# Shaping a minibinder against peptide chain release factor 2

The binder covers a mostly helical surface on peptide chain release factor 2 from Alienimonas, along with nearby loops and a short stretch of strand. Aromatic and aliphatic side chains lie among charged ones across this surface. The binder is a 73-residue miniprotein with three helices.

Target sequence: MSEPTIPLGAPEPFRRHPATLWPEVLLEQCEVTTGRASGPGGQHRNKVETKVVVTHRPTGAIGEGSESRSQKRNHAAAVQRLRVNLALSLRGDGLADPRVRELIEARAANGLKVSDQHVDWPAVLAATLDECALERWDVKAAAQRLGVSPSRVVRVLKTEPRAHTLLNQERAERGLRPLR

Starting binder: MPLADYDPEDYIDAVYFAIALVRGEPLSRAQARRARRLLREFARSQPLITPEELRRAERRIALAAERGRRDRR

Predicted structure:
Amino acid sequence: MSEPTIPLGAPEPFRRHPATLWPEVLLEQCEVTTGRASGPGGQHRNKVETKVVVTHRPTGAIGEGSESRSQKRNHAAAVQRLRVNLALSLRGDGLADPRVRELIEARAANGLKVSDQHVDWPAVLAATLDECALERWDVKAAAQRLGVSPSRVVRVLKTEPRAHTLLNQERAERGLRPLR
Amino acid sequence: MPLADYDPEDYIDAVYFAIALVRGEPLSRAQARRARRLLREFARSQPLITPEELRRAERRIALAAERGRRDRR
């Protein structure tokens, strides 16, 4: 298990959670590699795949995109998947970041309902998990801070099944019952 | 402040340009115009983009466009 890039228990200073960075800023911390053979004129050789791997250097987290013949689409998918993986693996300061707070306030007006394909999704996921963690996985308390109902928080986390699993793992460690 | 919808194809292009800009790759005049437009559109609707990040990205687009002009000469 790699160490988190956000120090747990550190008194200060606040760090921007990497899943909440604008993609261009996040990419400054990344390496991008492809599995596609390139040649003059852009021709493919045999079965050339357009696989894209984005690696976040500080954490070792990766995102991969390979489902499309379009390298652009695979880039976008790889970045999104990386951001989701960062949201799952790192805990940060959540709503203490005023930019994250502004986003969450806007999204809470619609119950934090965000497509998992939307550029905001990994930031919403990170903030939701961070607020749960800050409230010691008391979802009722986290929901109050997020401005939505407790059932809405659970539904947000179920959009990413790994997040729902994480929620219930953390709750079990604290003697809390799982939330379906 | 309400968040605006965006075209998914615009986001795909924005990520493509972001990779090119971070790598210092040249941009054509048309690419630079599109990259600037997309950046400004997202910055208006995205609270996660700081003013300093926006300025830095605009400088990178300008430099990439300069490289594109020199490469064509």

Every structure and binding outcome here is computed, and none is measured. Each mutant is made from the running best and compared with it.

## Mutant 1: Y11L

The predicted verdict on Y11L is strongly detrimental. Binder Y11, in helix 1, rests against target V119, whereas the leucine version cannot be placed reliably on the target. Leucine keeps hydrophobic character but gives up the ring and hydroxyl, so either may matter.

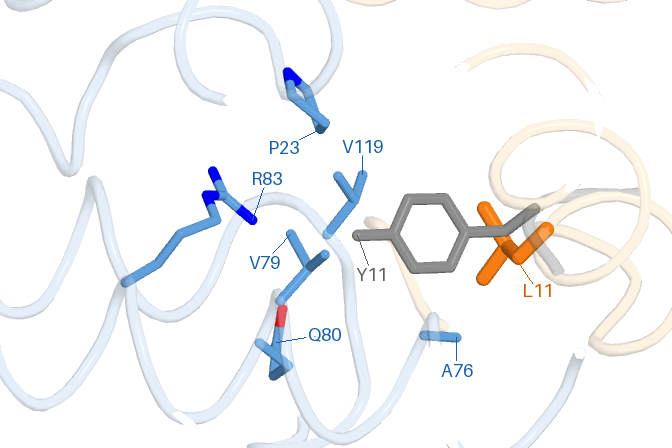
Y11L overlaid on the earlier pose, with the old side chain gray, the new one orange, and target P23, A76, V79, Q80, R83 and V119 blue. Each close-up shows one of several predicted models, with close polar atoms joined by dashes; the description keeps to bonds found in a majority of the models.

## Mutant 2: R23F

The R23F mutant is predicted to bind far less tightly than the running best. Binder R23, in helix 1, only grazes target V32, yet phenylalanine leaves no dependable binding arrangement. So faint a contact does not explain the loss.

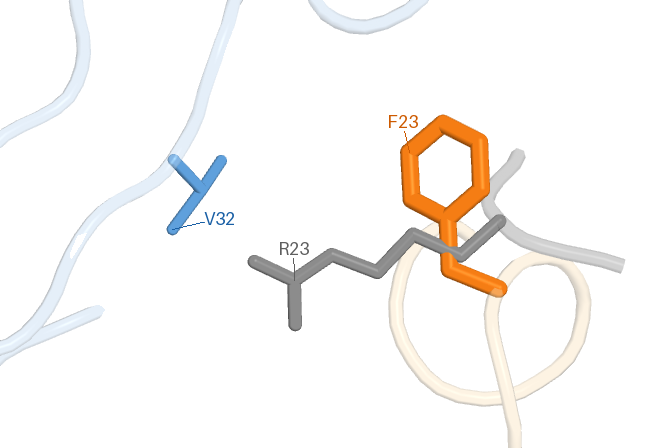
R23F overlaid on the earlier pose, beside target V32.

## Mutant 3: Y11V

With Y11V, the binder is expected to grip the target much worse. Tyrosine meets target V119, but with valine the binder's placement becomes uncertain. A second aliphatic replacement faring badly suggests that hydrophobicity alone is insufficient here.

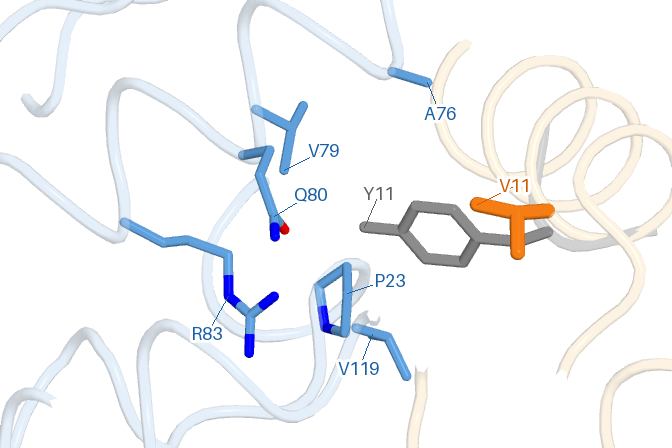
Y11V overlaid on the earlier pose, near target Q80, R83 and V119.

## Mutant 4: I49K, P51K, R56E

Together, I49K, P51K and R56E are predicted to be inconsequential. Binder loop position 49 trades packing against target W22 for a backbone hydrogen bond to target R99. In helix 3, position 51 loses a faint touch on that arginine, and position 56 loses its salt bridge to target E28. Elsewhere, binder Y11 gains a hydrogen bond to target R83, and binder I12 meets target A76. Gains may offset losses, and the starting design stays.

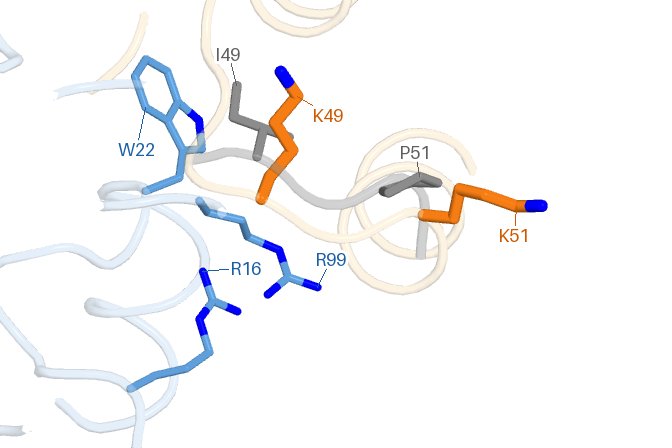
I49K and P51K, with target R16, W22 and R99.

## Mutant 5: T50E

The T50E mutant is predicted to bind more tightly than the running best. Threonine, in the binder loop before helix 3, lies against target R99. Glutamate keeps that packing and forms salt bridges with target R16 and R99, so its reach and negative charge probably suit this basic patch. Binder Y11 and I12 also gain contacts with target R83 and A76, respectively. T50E is carried forward.

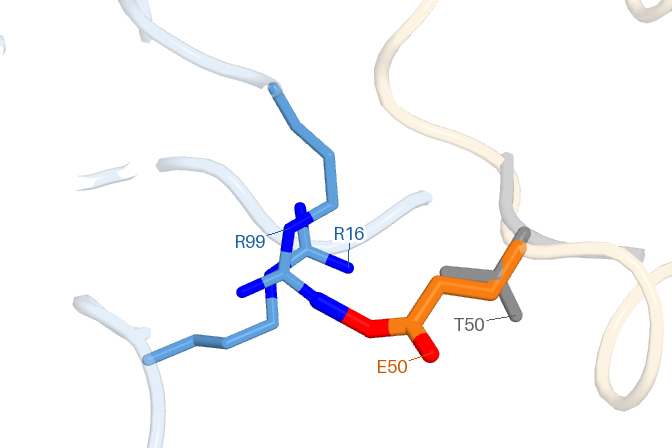
T50E, with target R16 and R99.

## Mutant 6: Y16P, V22A, R56Q

With Y16P, V22A and R56Q, the modelled grip is much worse. Beforehand, binder Y16 lies against target K72, binder V22 meets target L27 and E28, and binder R56 pairs with target E28. Afterwards, no trustworthy complex emerges. Proline could disrupt helix 1, alanine offers less packing surface, and glutamine removes a charge, but their effects cannot be separated.

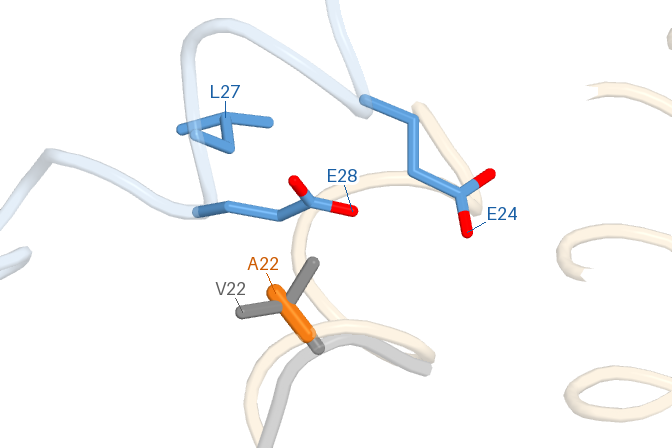
V22A overlaid on the earlier pose, with target E24, L27 and E28.

## Mutant 7: I19V, I49L, E50T

The computed effect of I19V, I49L and E50T is negligible. In helix 1, binder V19 keeps isoleucine's contacts with target L27 and H75 and adds V32. Binder L49 still meets target W22. Returning to threonine at position 50 removes the salt bridges to target R16 and R99, so the other two swaps may jointly compensate. The running best is unchanged.

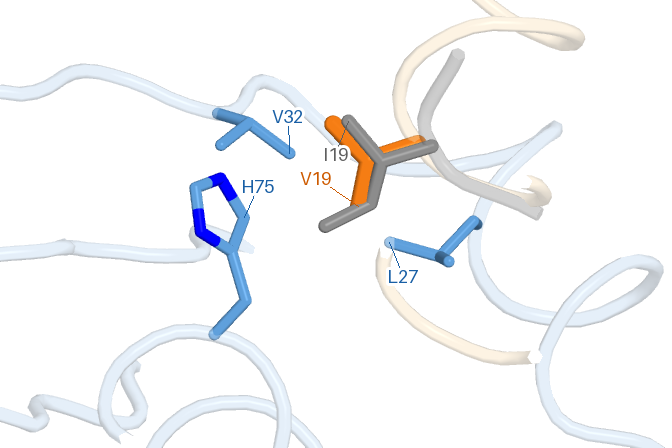
I19V, with target L27, V32 and H75.

## Mutant 8: I19T, P47Q, A57G

The I19T, P47Q and A57G mutant is predicted to bind less tightly. Binder position 19 keeps target H75 but exchanges L27 for V32. Loop position 47 still meets target E102 and L103, and position 57 still skims target E24. Binder Q46 loses target W22 and D120, while binder L39 picks up W22. Polar threonine in a largely hydrophobic patch, a looser loop and glycine in helix 3 could each contribute.

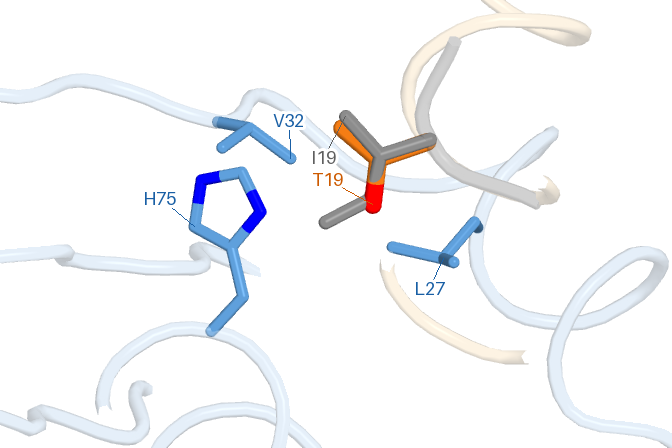
I19T, with target L27, V32 and H75.

## Mutant 9: F42I

With F42I, the binder is expected to grip worse. Both side chains reach target W22 from helix 2, but isoleucine cannot offer ring-to-ring packing. Binder Y6 exchanges target H118 for W22, and binder Y11 loses hydrogen bonds to target Q80 and R83, suggesting that the swap is felt across the interface.

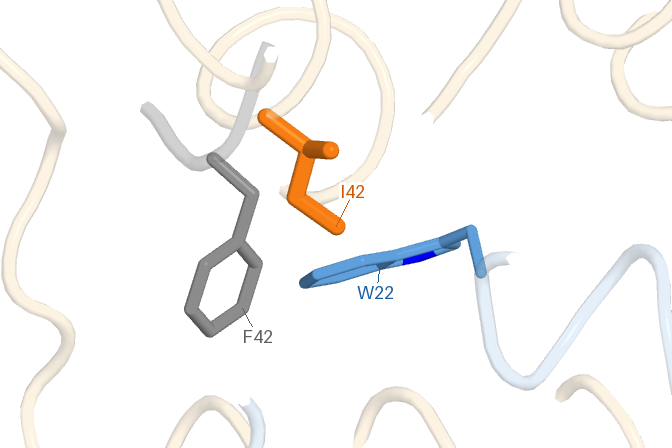
F42I, with target W22.

## Mutant 10: Y11L, V22L, L48Y

The predicted verdict on Y11L, V22L and L48Y is severely detrimental. Binder L48 normally nestles against target T20, R99 and L103, with a backbone hydrogen bond to target R16, while binder V22 meets target L27 and E28. The mutant has no reliable placement. Y11L alone is similarly damaging in the starting design, so little can be concluded about its companions.

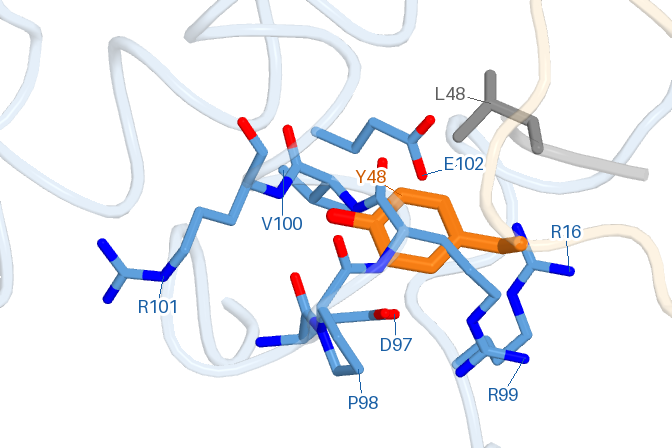
L48Y overlaid on the earlier pose, near target R16, R99, V100 and E102.

## Mutant 11: L3M, D5E, E53D

The L3M, D5E and E53D mutant is predicted to bind about as tightly as the running best. Binder position 3 retains target A106 and R107, and position 53 retains target V25. Position 5, previously without a steady partner, gains a salt bridge to target R107. Such a pairing from a terminal loop may be worth little, and none of these swaps is kept.

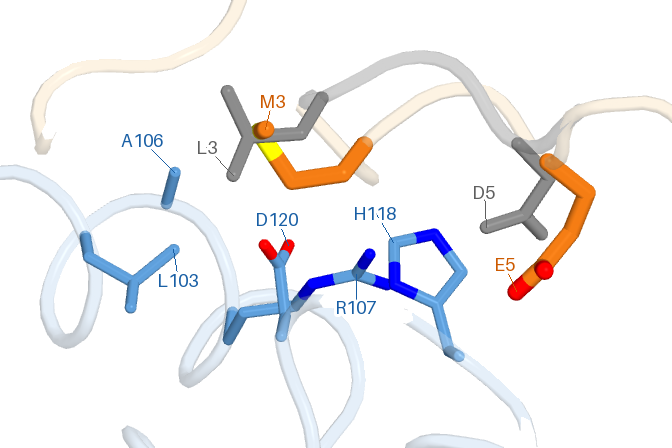
L3M and D5E, near target L103, A106 and R107.

## Mutant 12: Y11I, L39K, R60Y

With Y11I, L39K and R60Y, the modelled grip is far worse. Binder I11 lacks tyrosine's hydrogen bonds to target Q80 and R83 and scarcely reaches V119. Position 39 loses its light touch on target W22, while position 60 trades salt bridges with target E24 and E28 for packing against W22. The binder shifts, shedding contacts with target A76 and R107. Losing Y11 is a plausible cause, though it is not isolated here.

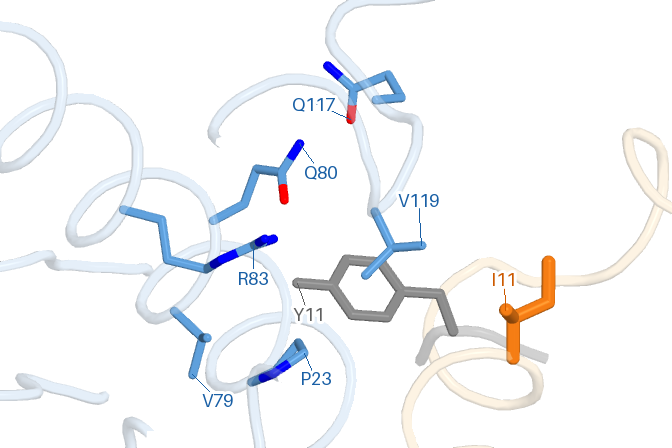
Y11I, near target Q80, R83 and V119.

## Mutant 13: A4D

A4D is predicted to be inconsequential. Neither residue at this binder loop position makes a lasting target contact, which probably explains the tolerance. Binder L48 gains target V100 while binder L3 loses target R107, and the swap is not kept.

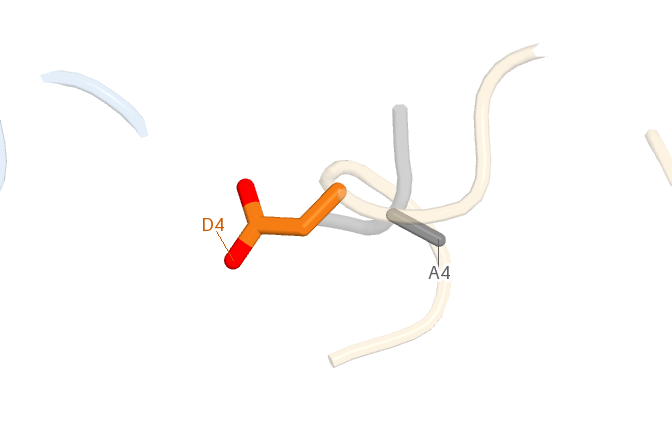
A4D, with no target residue close enough to draw.

## Mutant 14: F42L

The F42L mutant is predicted to bind less tightly than the running best. Leucine still meets target W22, but binder Y11 again loses its hydrogen bonds, and binder I12 loses target A76. Both aliphatic replacements fall short, suggesting that phenylalanine's broad, flat ring fits the tryptophan better.

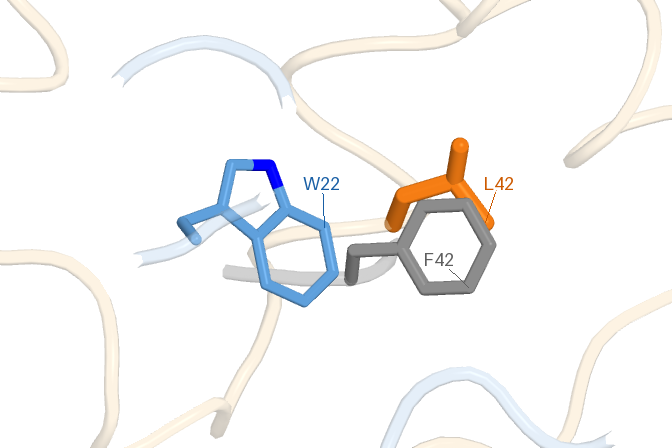
F42L, with target W22.

## Mutant 15: I19V, I49L, A57L

With I19V, I49L and A57L, the binder is expected to grip better. Binder V19 again adds target V32, and binder L49 retains target W22. In helix 3, L57 lies against target E24 and E28, where alanine only skims E24. Leucine plausibly covers the hydrocarbon stems of these glutamates.

Binder Y6 gains target W22, while binder I12 loses target A76. Binder Y11 loses its hydrogen bonds too, so those appear dispensable. Compared with mutant 7, this design has both E50 and L57, so L57 cannot take sole credit. All three swaps are carried forward.

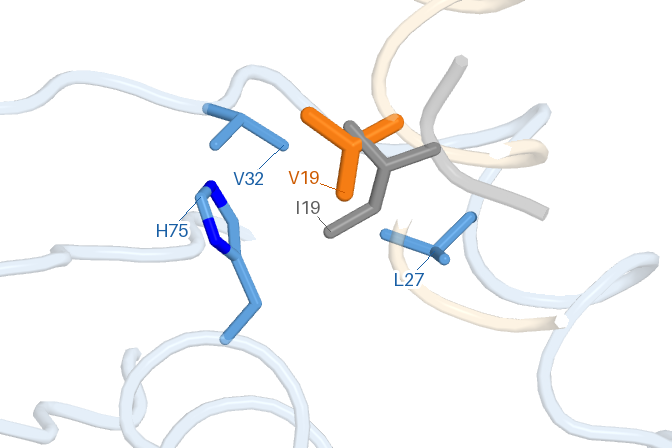
I19V, with target L27, V32 and H75.

## Mutant 16: A4D, A14S, R23K

The computed effect of A4D, A14S and R23K is negligible. Binder position 4 stays unengaged. In helix 1, faint contacts become firmer: binder S14 hydrogen-bonds to target E24, and binder K23 rests against target V32. Binder Y6 trades target W22 for a hydrogen bond to the backbone of target V119, and binder Q46 loses its bond to target D120. The changes may cancel, and none is kept.

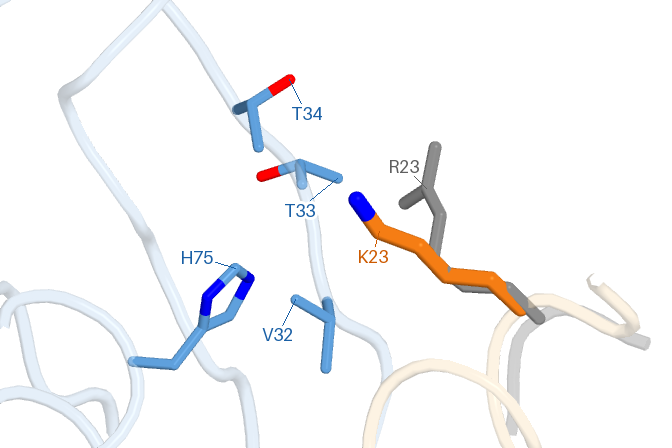
R23K, with target V32, T33, T34 and H75.

## What this target wants

The overall best is mutant 15, carrying I19V, I49L, T50E and A57L. It is predicted to bind better than the start, with a confidently modelled interface.

Final binder: MPLADYDPEDYIDAVYFAVALVRGEPLSRAQARRARRLLREFARSQPLLEPEELRRLERRIALAAERGRRDRR

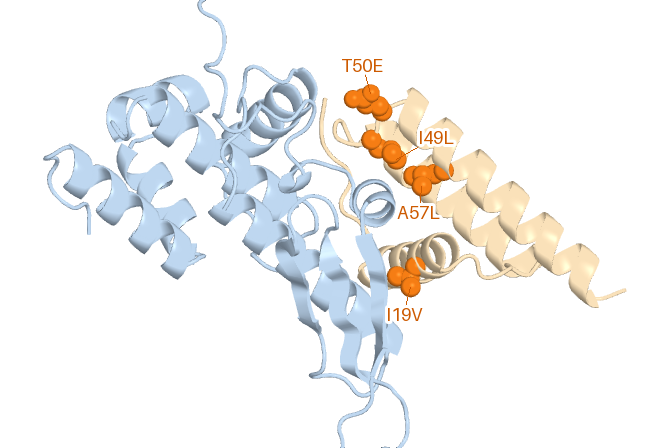
The final complex, with the target pale blue, the binder pale orange and side chains that differ from the start as orange spheres.

The predictions favor two aromatic binder residues: tyrosine at 11 against target P23 and V119, and phenylalanine at 42 against target W22. They also favor glutamate at 50 beside target R16 and R99. As a group, valine at 19 and leucines at 49 and 57 suit the target surfaces around V32, W22 and E24, respectively.

The favored design also retains binder L48 against target T20 and L103, binder E9 and D13 opposite target R73 and K72, and binder R56 and R60 opposite target E28, although none is tested alone.

The predictions argue against aliphatic replacements at binder positions 11 and 42, and against phenylalanine at 23. Proline at 16, threonine at 19 and glycine at 57 are suspect, but appear only in combinations. Extra polar contacts do not reliably improve predicted binding, so each is best weighed against what changes elsewhere.